Client: The target is the flagellar protein FliT, from the Bacteroidota/Chlorobiota group.

Target sequence: MLQTVLEIGTQLQEALHTGDLDTLANLVARRGELLACLQSMPRPLTPTDQWQHLAANVQEQHHTLMTQLRRMESDLSQRLSNLSRYQQARQRYADPKTPGQQILHHHVHG

Starting minibinder: MRRLAEFLRELRRAHRRAIRRVRRRGRRGEREFEEILVEIQVDDALLLALIMLAAEELKARGGREEGERLLERVEREGRRFVERLA

The two are predicted to dock like this:
Amino acid sequence: MLQTVLEIGTQLQEALHTGDLDTLANLVARRGELLACLQSMPRPLTPTDQWQHLAANVQEQHHTLMTQLRRMESDLSQRLSNLSRYQQARQRYADPKTPGQQILHHHVHG
Amino acid sequence: MRRLAEFLRELRRAHRRAIRRVRRRGRRGEREFEEILVEIQVDDALLLALIMLAAEELKARGGREEGERLLERVEREGRRFVERLA
Repeated sequence: MLQTVLEIGTQLQEALHTGDLDTLANLVARRGELLACLQSMPRPLTPTDQWQHLAANVQEQHHTLMTQLRRMESDLSQRLSNLSRYQQARQRYADPKTPGQQILHHHVHG
Repeated sequence: MRRLAEFLRELRRAHRRAIRRVRRRGRRGEREFEEILVEIQVDDALLLALIMLAAEELKARGGREEGERLLERVEREGRRFVERLA
């Protein structure tokens, strides 16, 4: 079960890198059910070498994922801040009480 | 983004309850890893929160239908996560 957690974690890292949000949501849902199941399972008092190795790998992968998550958070926050500034400037020109009125400046042939 | 703020408050409460439960169970030697499992679950739920944020950005960029679909899905998964953790 720990090995499946690691495999999904590797797929999470790939989905984070590509920005595939639907795959991210699927993988998080699958991993959440495995982690809850793992937490309810009895454990041996003397864990095997394989178990200790997998547990250490899960912990290390978690730290890497958190670094990637912080990068995504920073990028999103920056993009959202820029969008908010644009929307405030746009609203000043487009008077929100005039429905359907729009002041447009477009590049010809995009 | 009131729904995102509400999700984060519920997650924070569920996180605290889960940690108390793990510490109360009191099996030495295994408690550290059980707390790590809780932390991983919380961090996975924070990833769902970031996807909610990304879905809002997608809506603002003109992908309204796709963003709303993603947001509804991720909110459903987020409620499940909090319930399991709590």

Consultant: All structures and effects on binding here are computed, and none is measured.

Client: What do Leu47Phe and Glu57Lys do together in the binder's second helix?

Consultant: Leu47 rests against the target's Leu16, Val28 and Leu69, while Glu57 touches its Leu80 and forms a salt bridge with its Arg79. Predicted binding is about the same, so neither swap is kept. The ring also reaches the target's Leu24, Leu65 and Met66, but the lysine loses the salt bridge. A gain and a loss may cancel.

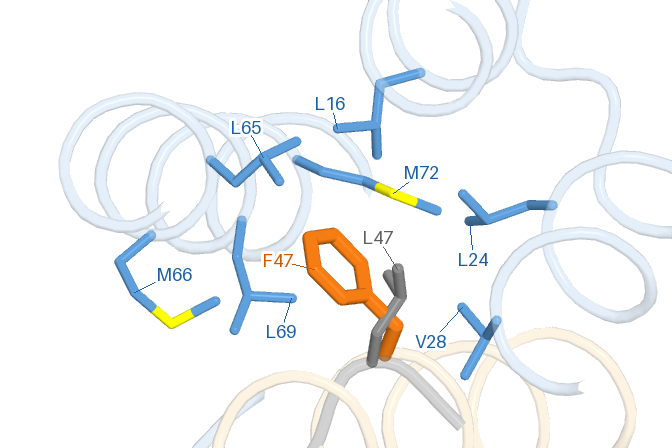
Leu47Phe near target Val28, Met66 and Leu69, with the old side chain gray, the new one orange and target residues blue. In every panel, a dashed line is a polar contact in that particular model; the text goes by what most predictions agree on, which may be fewer bonds.

Client: What about Arg84Ile, in the third helix?

Consultant: Arg84 lies against the target's Glu33. This design is predicted to bind worse. Isoleucine meets the target's Ala36 instead, and a salt bridge from binder Arg69 to target Asp22 disappears. A positive side chain may suit the acidic neighbor better.

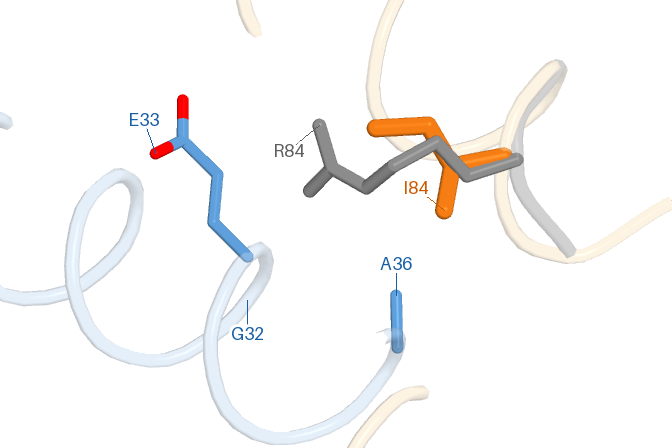
Arg84Ile beside target Gly32, Glu33 and Ala36.

Client: And Leu47Ile alone?

Consultant: The leucine sits among the target's Leu16, Val28 and Leu69. With isoleucine the design is predicted to bind better and becomes the running best. It keeps Val28 and Leu69 and trades Leu16 for Leu12 and Leu24. Both side chains are hydrophobic and equal in size, so branching nearer the backbone probably fits this pocket more closely.

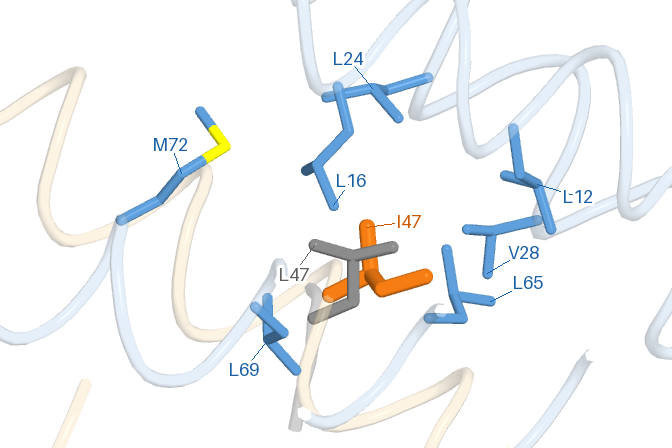
Leu47Ile among target Leu12, Leu16, Leu24, Val28 and Leu69.

Client: How do Gln41Ser and Ala60Pro fare on that design?

Consultant: Gln41 leans on the target's Leu35 and hydrogen-bonds to its Gln39; Ala60 grazes its Leu83 and Gln87. The pair is predicted to bind worse. Serine loses the hydrogen bond and scarcely reaches Leu35, while proline makes no lasting contact and may distort the helix. Either could be responsible.

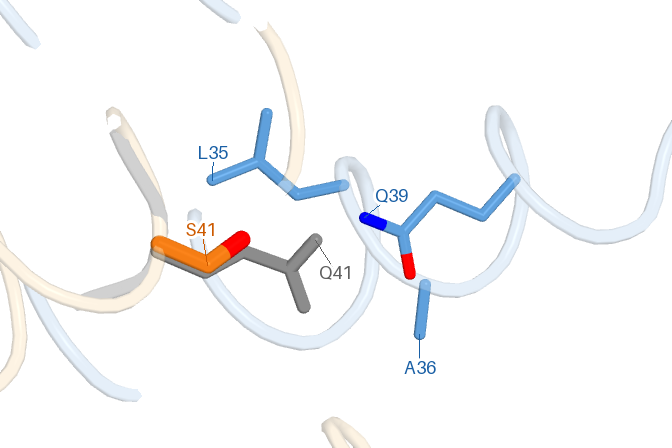
Gln41Ser beside target Leu35, Ala36 and Gln39.

Client: What happens with Ile47Asn?

Consultant: Ile47 contacts the target's Leu12, Leu24, Val28 and Leu69. Asparagine there is predicted to bind far worse. Of those partners it retains only Val28 and Leu69, and burying a polar amide among hydrophobic side chains is likely costly.

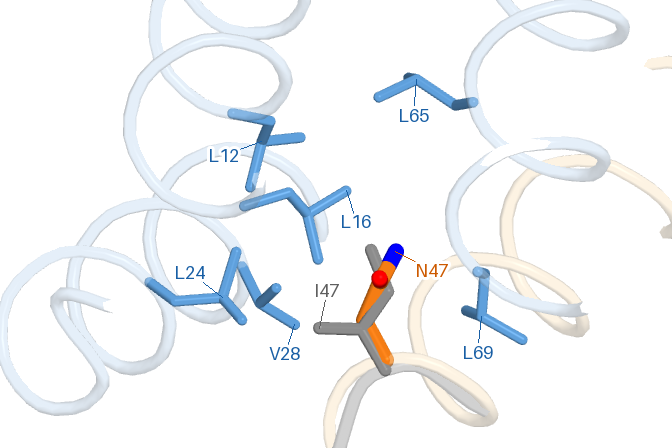
Ile47Asn among target Leu12, Leu24, Val28 and Leu69.

Client: And Ile47Leu with Ala60Arg?

Consultant: Ile47 occupies that same pocket, and Ala60 just brushes the target's Leu83 and Gln87. The prediction is for worse binding. The binder shifts, Leu47 meets target Val28, Leu69 and Met72, and Arg60 hydrogen-bonds to target Ser81. Binder Glu57 loses its salt bridge. Undoing the isoleucine plausibly contributes, though the arginine's share is unclear.

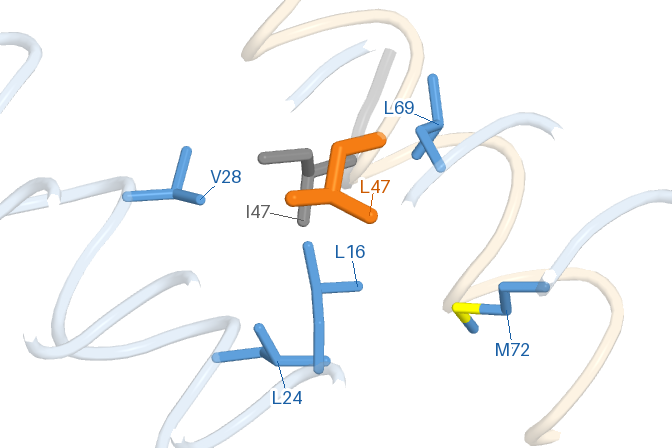
Ile47Leu near target Val28, Leu69 and Met72, with the old binder laid onto the new pose.

Client: What of Arg28Thr plus Glu57Arg?

Consultant: The binder's Arg28 has no stable partner on the target, whereas Glu57 touches Leu76 and Leu80 and pairs with Arg79 there. This design is predicted to bind far worse. The binder moves, Thr28 makes no lasting contact, and Arg57 keeps only Leu76. Repulsion from Arg79 is a plausible cause, but the swap is not isolated, and the earlier design with lysine here held level alongside Phe47.

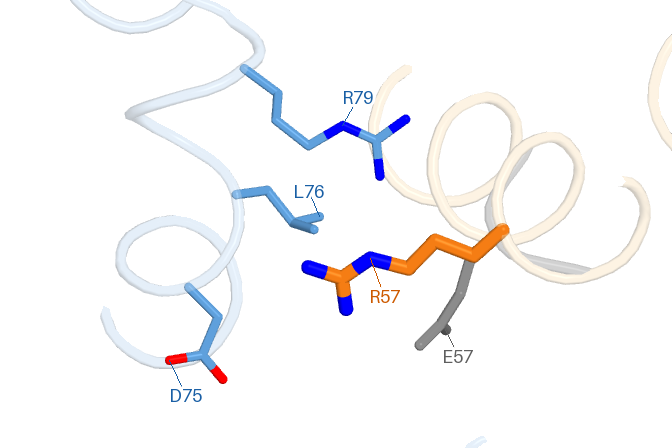
Glu57Arg near target Asp75, Leu76 and Arg79, with the old binder laid onto the new pose.

Client: How does Asp44Val do?

Consultant: Asp44 forms a salt bridge with the target's Arg31. Valine is predicted to bind worse. It touches Arg31 but cannot pair with its charge, and the binder's hydrogen bonds to target Gln39 also go. The charge pair probably helps seat this stretch of helix.

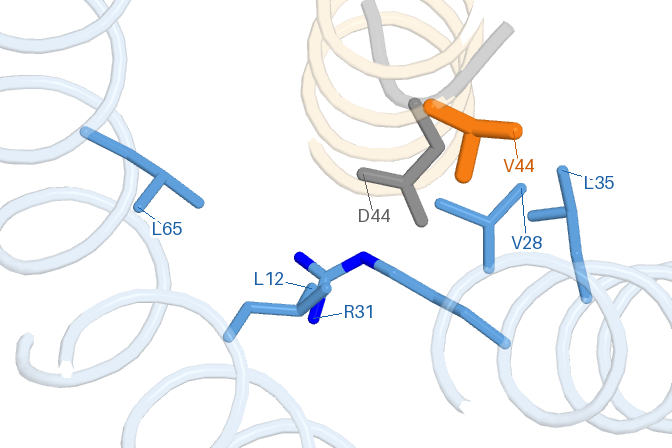
Asp44Val near target Val28, Arg31 and Leu35.

Client: Suppose the swaps are Leu4Arg and Leu50Val?

Consultant: Leu4, in the first helix, has no regular contact with the target; Leu50 lies against its Leu69, Met72, Glu73 and Leu76. Together they are predicted to bind better, making this the running best, with Ile47 retained. Arg4 forms a salt bridge with Glu73, and Val50 keeps the leucine's partners except Leu76. The added charge pair may help, and the smaller valine may leave it room, but neither swap can be credited alone.

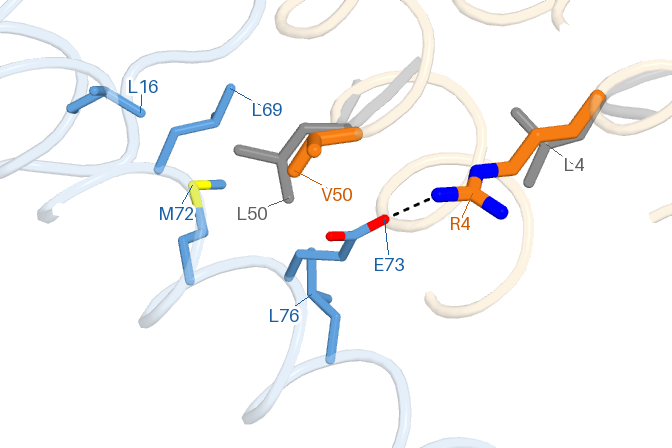
Leu50Val and Leu4Arg near target Leu69, Met72, Glu73 and Leu76.

Client: What comes of Leu53Gln with Ala54Arg?

Consultant: Leu53 covers the target's Leu76 and Leu80, and Ala54 nestles by its Leu21 and Leu76. The design is predicted to bind far worse. The binder shifts, Gln53 loses steady contact, Arg54 keeps only Leu21, and the salt bridge from binder Arg4 breaks. This leucine patch probably rejects the added polarity, the bulk, or both.

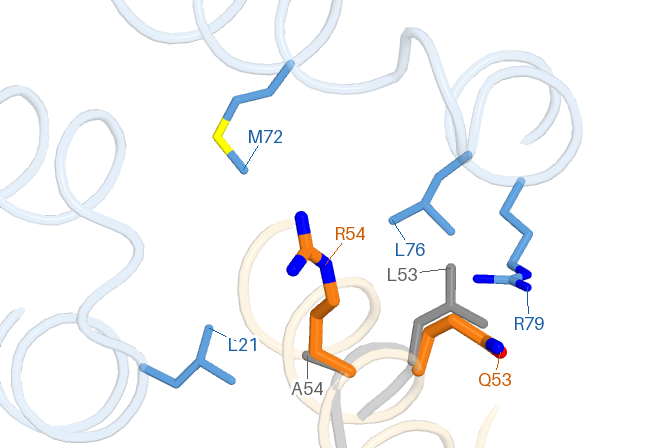
Leu53Gln and Ala54Arg near target Leu21, Leu76 and Arg79, with the old binder laid onto the new pose.

Client: And Gly26Lys?

Consultant: Gly26 sits in a binder loop without a steady hold on the target. Predicted binding hardly changes, and the running best stands. Lysine finds no partner either, which likely explains it.

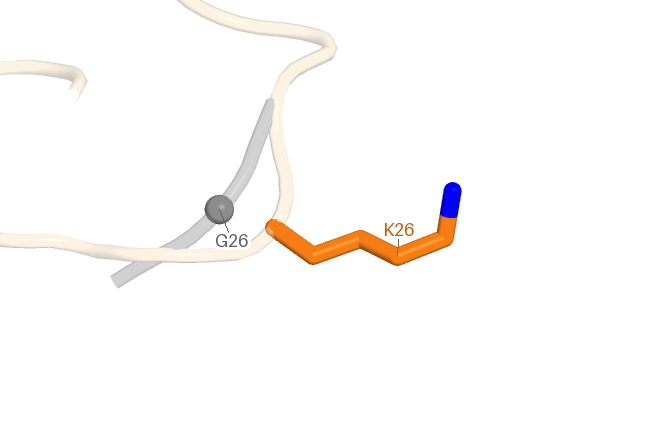
Gly26Lys, with no target residue close enough to draw.

Client: How about Glu34Tyr with Ile51Leu?

Consultant: Glu34 skims the target's Gln39 and Arg43, and Ile51 meets its Leu24 and Ala25. The pair is predicted to bind about as well as the running best and is not kept. Tyr34 lies against Gln39 and hydrogen-bonds to the backbone of target Met41, and Leu51 adds target Leu21. Binder Ile40 trades target His62 for Val58, so the interface may simply be rearranged.

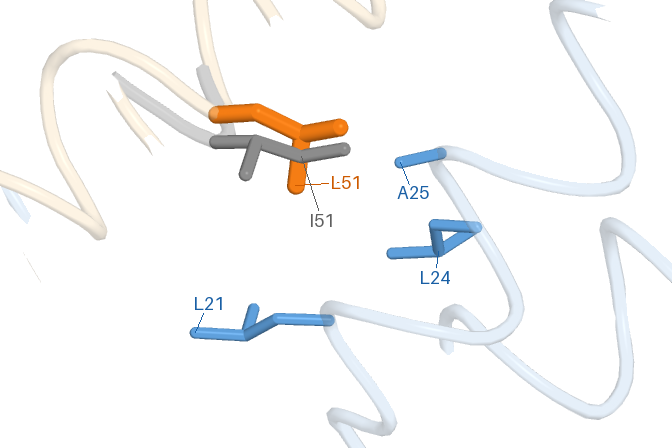
Ile51Leu beside target Leu21, Leu24 and Ala25.

Client: What does Gly63Arg do?

Consultant: Gly63 is another binder loop residue with no stable target contact. The swap makes no real difference to predicted binding and is left out. The arginine, too, seems to stay clear of the interface.

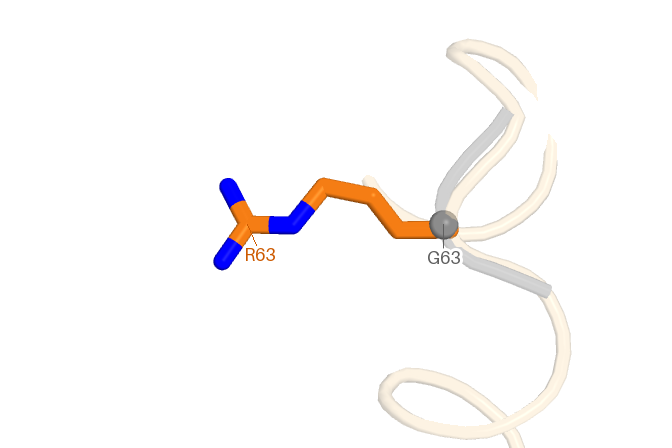
Gly63Arg, with no target residue near enough to show.

Client: And Glu39Leu?

Consultant: The binder's Glu39 lightly touches the target's His62. With leucine, the design is predicted to bind worse. It settles against target Gln59 and His62, but binder Ile40 loses His62, and binder Gln41 loses both Leu35 and its hydrogen bond to Gln39. The new contact seems to come at its neighbors' expense.

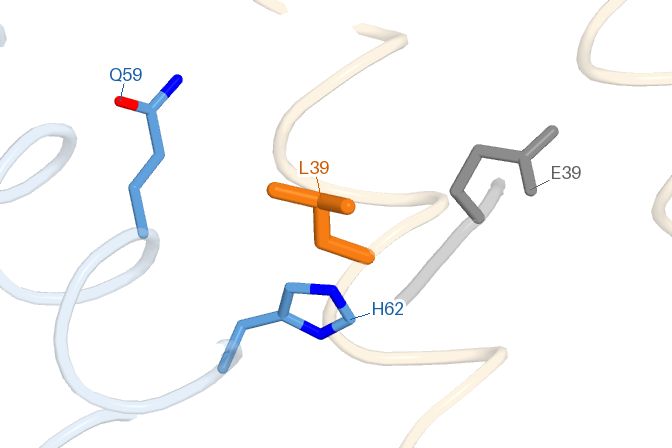
Glu39Leu beside target Gln59 and His62.

Client: What about Glu34Tyr by itself?

Consultant: Glu34 has only glancing contact with the target's Gln39 and Arg43. Predicted binding stays level, so the glutamate remains. Tyrosine lies against both and again hydrogen-bonds to the Met41 backbone. The contacts don't explain why that brings no gain.

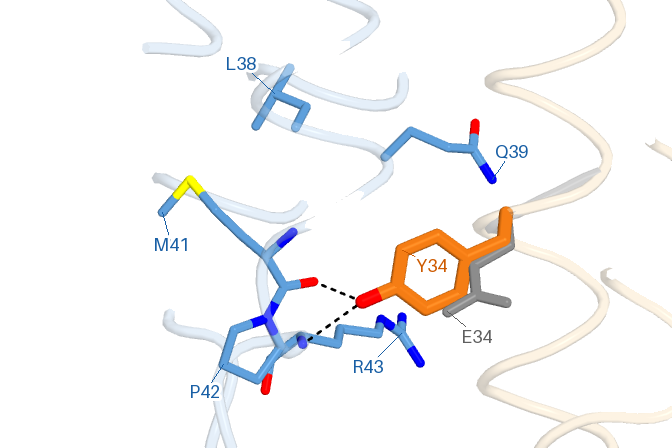
Glu34Tyr near target Gln39, Met41 and Arg43.

Client: And Ile51Leu by itself?

Consultant: Ile51 rests on the target's Leu24 and Ala25. Leucine is predicted to bind much the same and is not carried forward. It keeps both and adds target Leu21, suggesting that this site accepts either hydrophobic shape.

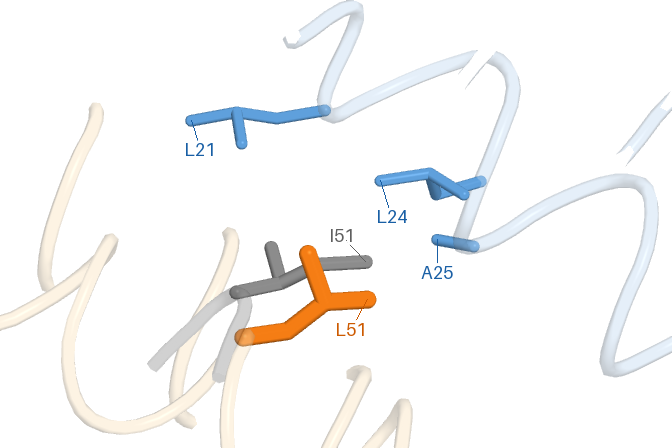
Ile51Leu alone, near target Leu21, Leu24 and Ala25.

Client: What does Ala45Gly change?

Consultant: Ala45, in the binder's second helix, has no lasting contact with the target. Binding is predicted to be essentially unchanged, so alanine stays. Glycine makes no contact either, and any loosening of the helix seems too small to matter.

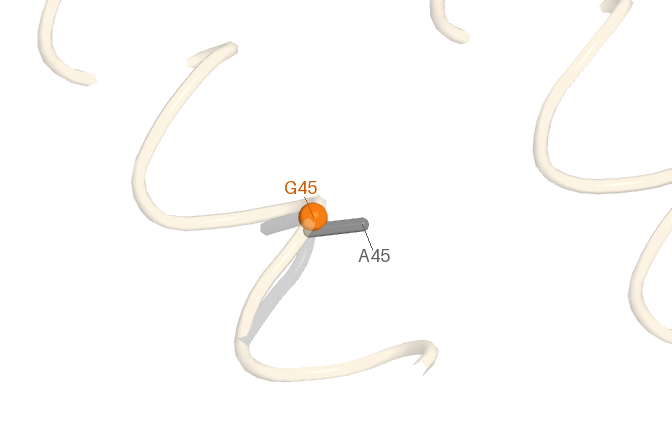
Ala45Gly, with no target residue close enough to draw.

Client: Which design is best overall?

Consultant: The one carrying Leu47Ile, Leu4Arg and Leu50Val. It is predicted to bind far better than the start, with a confidently modelled interface.

Final sequence: MRRRAEFLRELRRAHRRAIRRVRRRGRRGEREFEEILVEIQVDDALILAVIMLAAEELKARGGREEGERLLERVEREGRRFVERLA

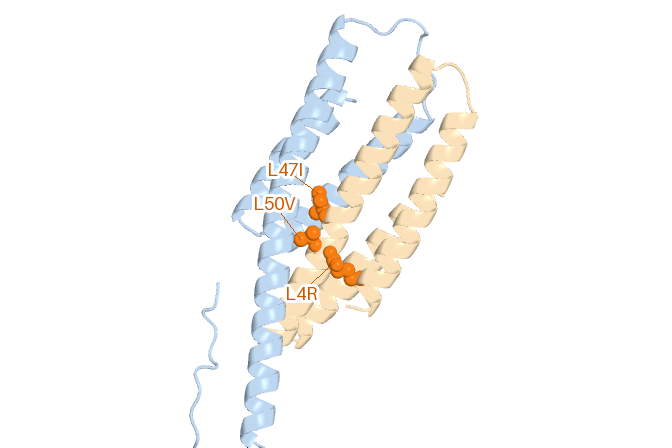
The final complex, with the target pale blue, the binder pale orange and side chains that differ from the start as orange spheres.

Client: So what does this target want from a binder?

Consultant: The predictions favor a hydrophobic face on the binder's second helix. Position 47 does best with isoleucine among those tried, against target Leu12, Val28 and Leu69. Position 51 takes isoleucine or leucine, and Val50, Leu53 and a small Ala54 extend the face toward target Leu76 and Leu80. Binder Phe33, Leu37, Ile40 and Phe81 also make contact, though no swap probes them.

Around that face, the predictions favor matched polar partners: binder Asp44 with target Arg31, and Arg84 over isoleucine near target Glu33. Binder Arg4 with target Glu73, Glu57 with Arg79 and Gln41 with Gln39 also look useful, on evidence from paired swaps only.

They argue against a polar residue at 47, polar or bulky replacements at 53 and 54 together, and hydrophobic replacements at 39, 44 or 84. Swaps at 26, 45 and 63, away from the target, offer no predicted gain, and extra contacts help little if they displace existing ones.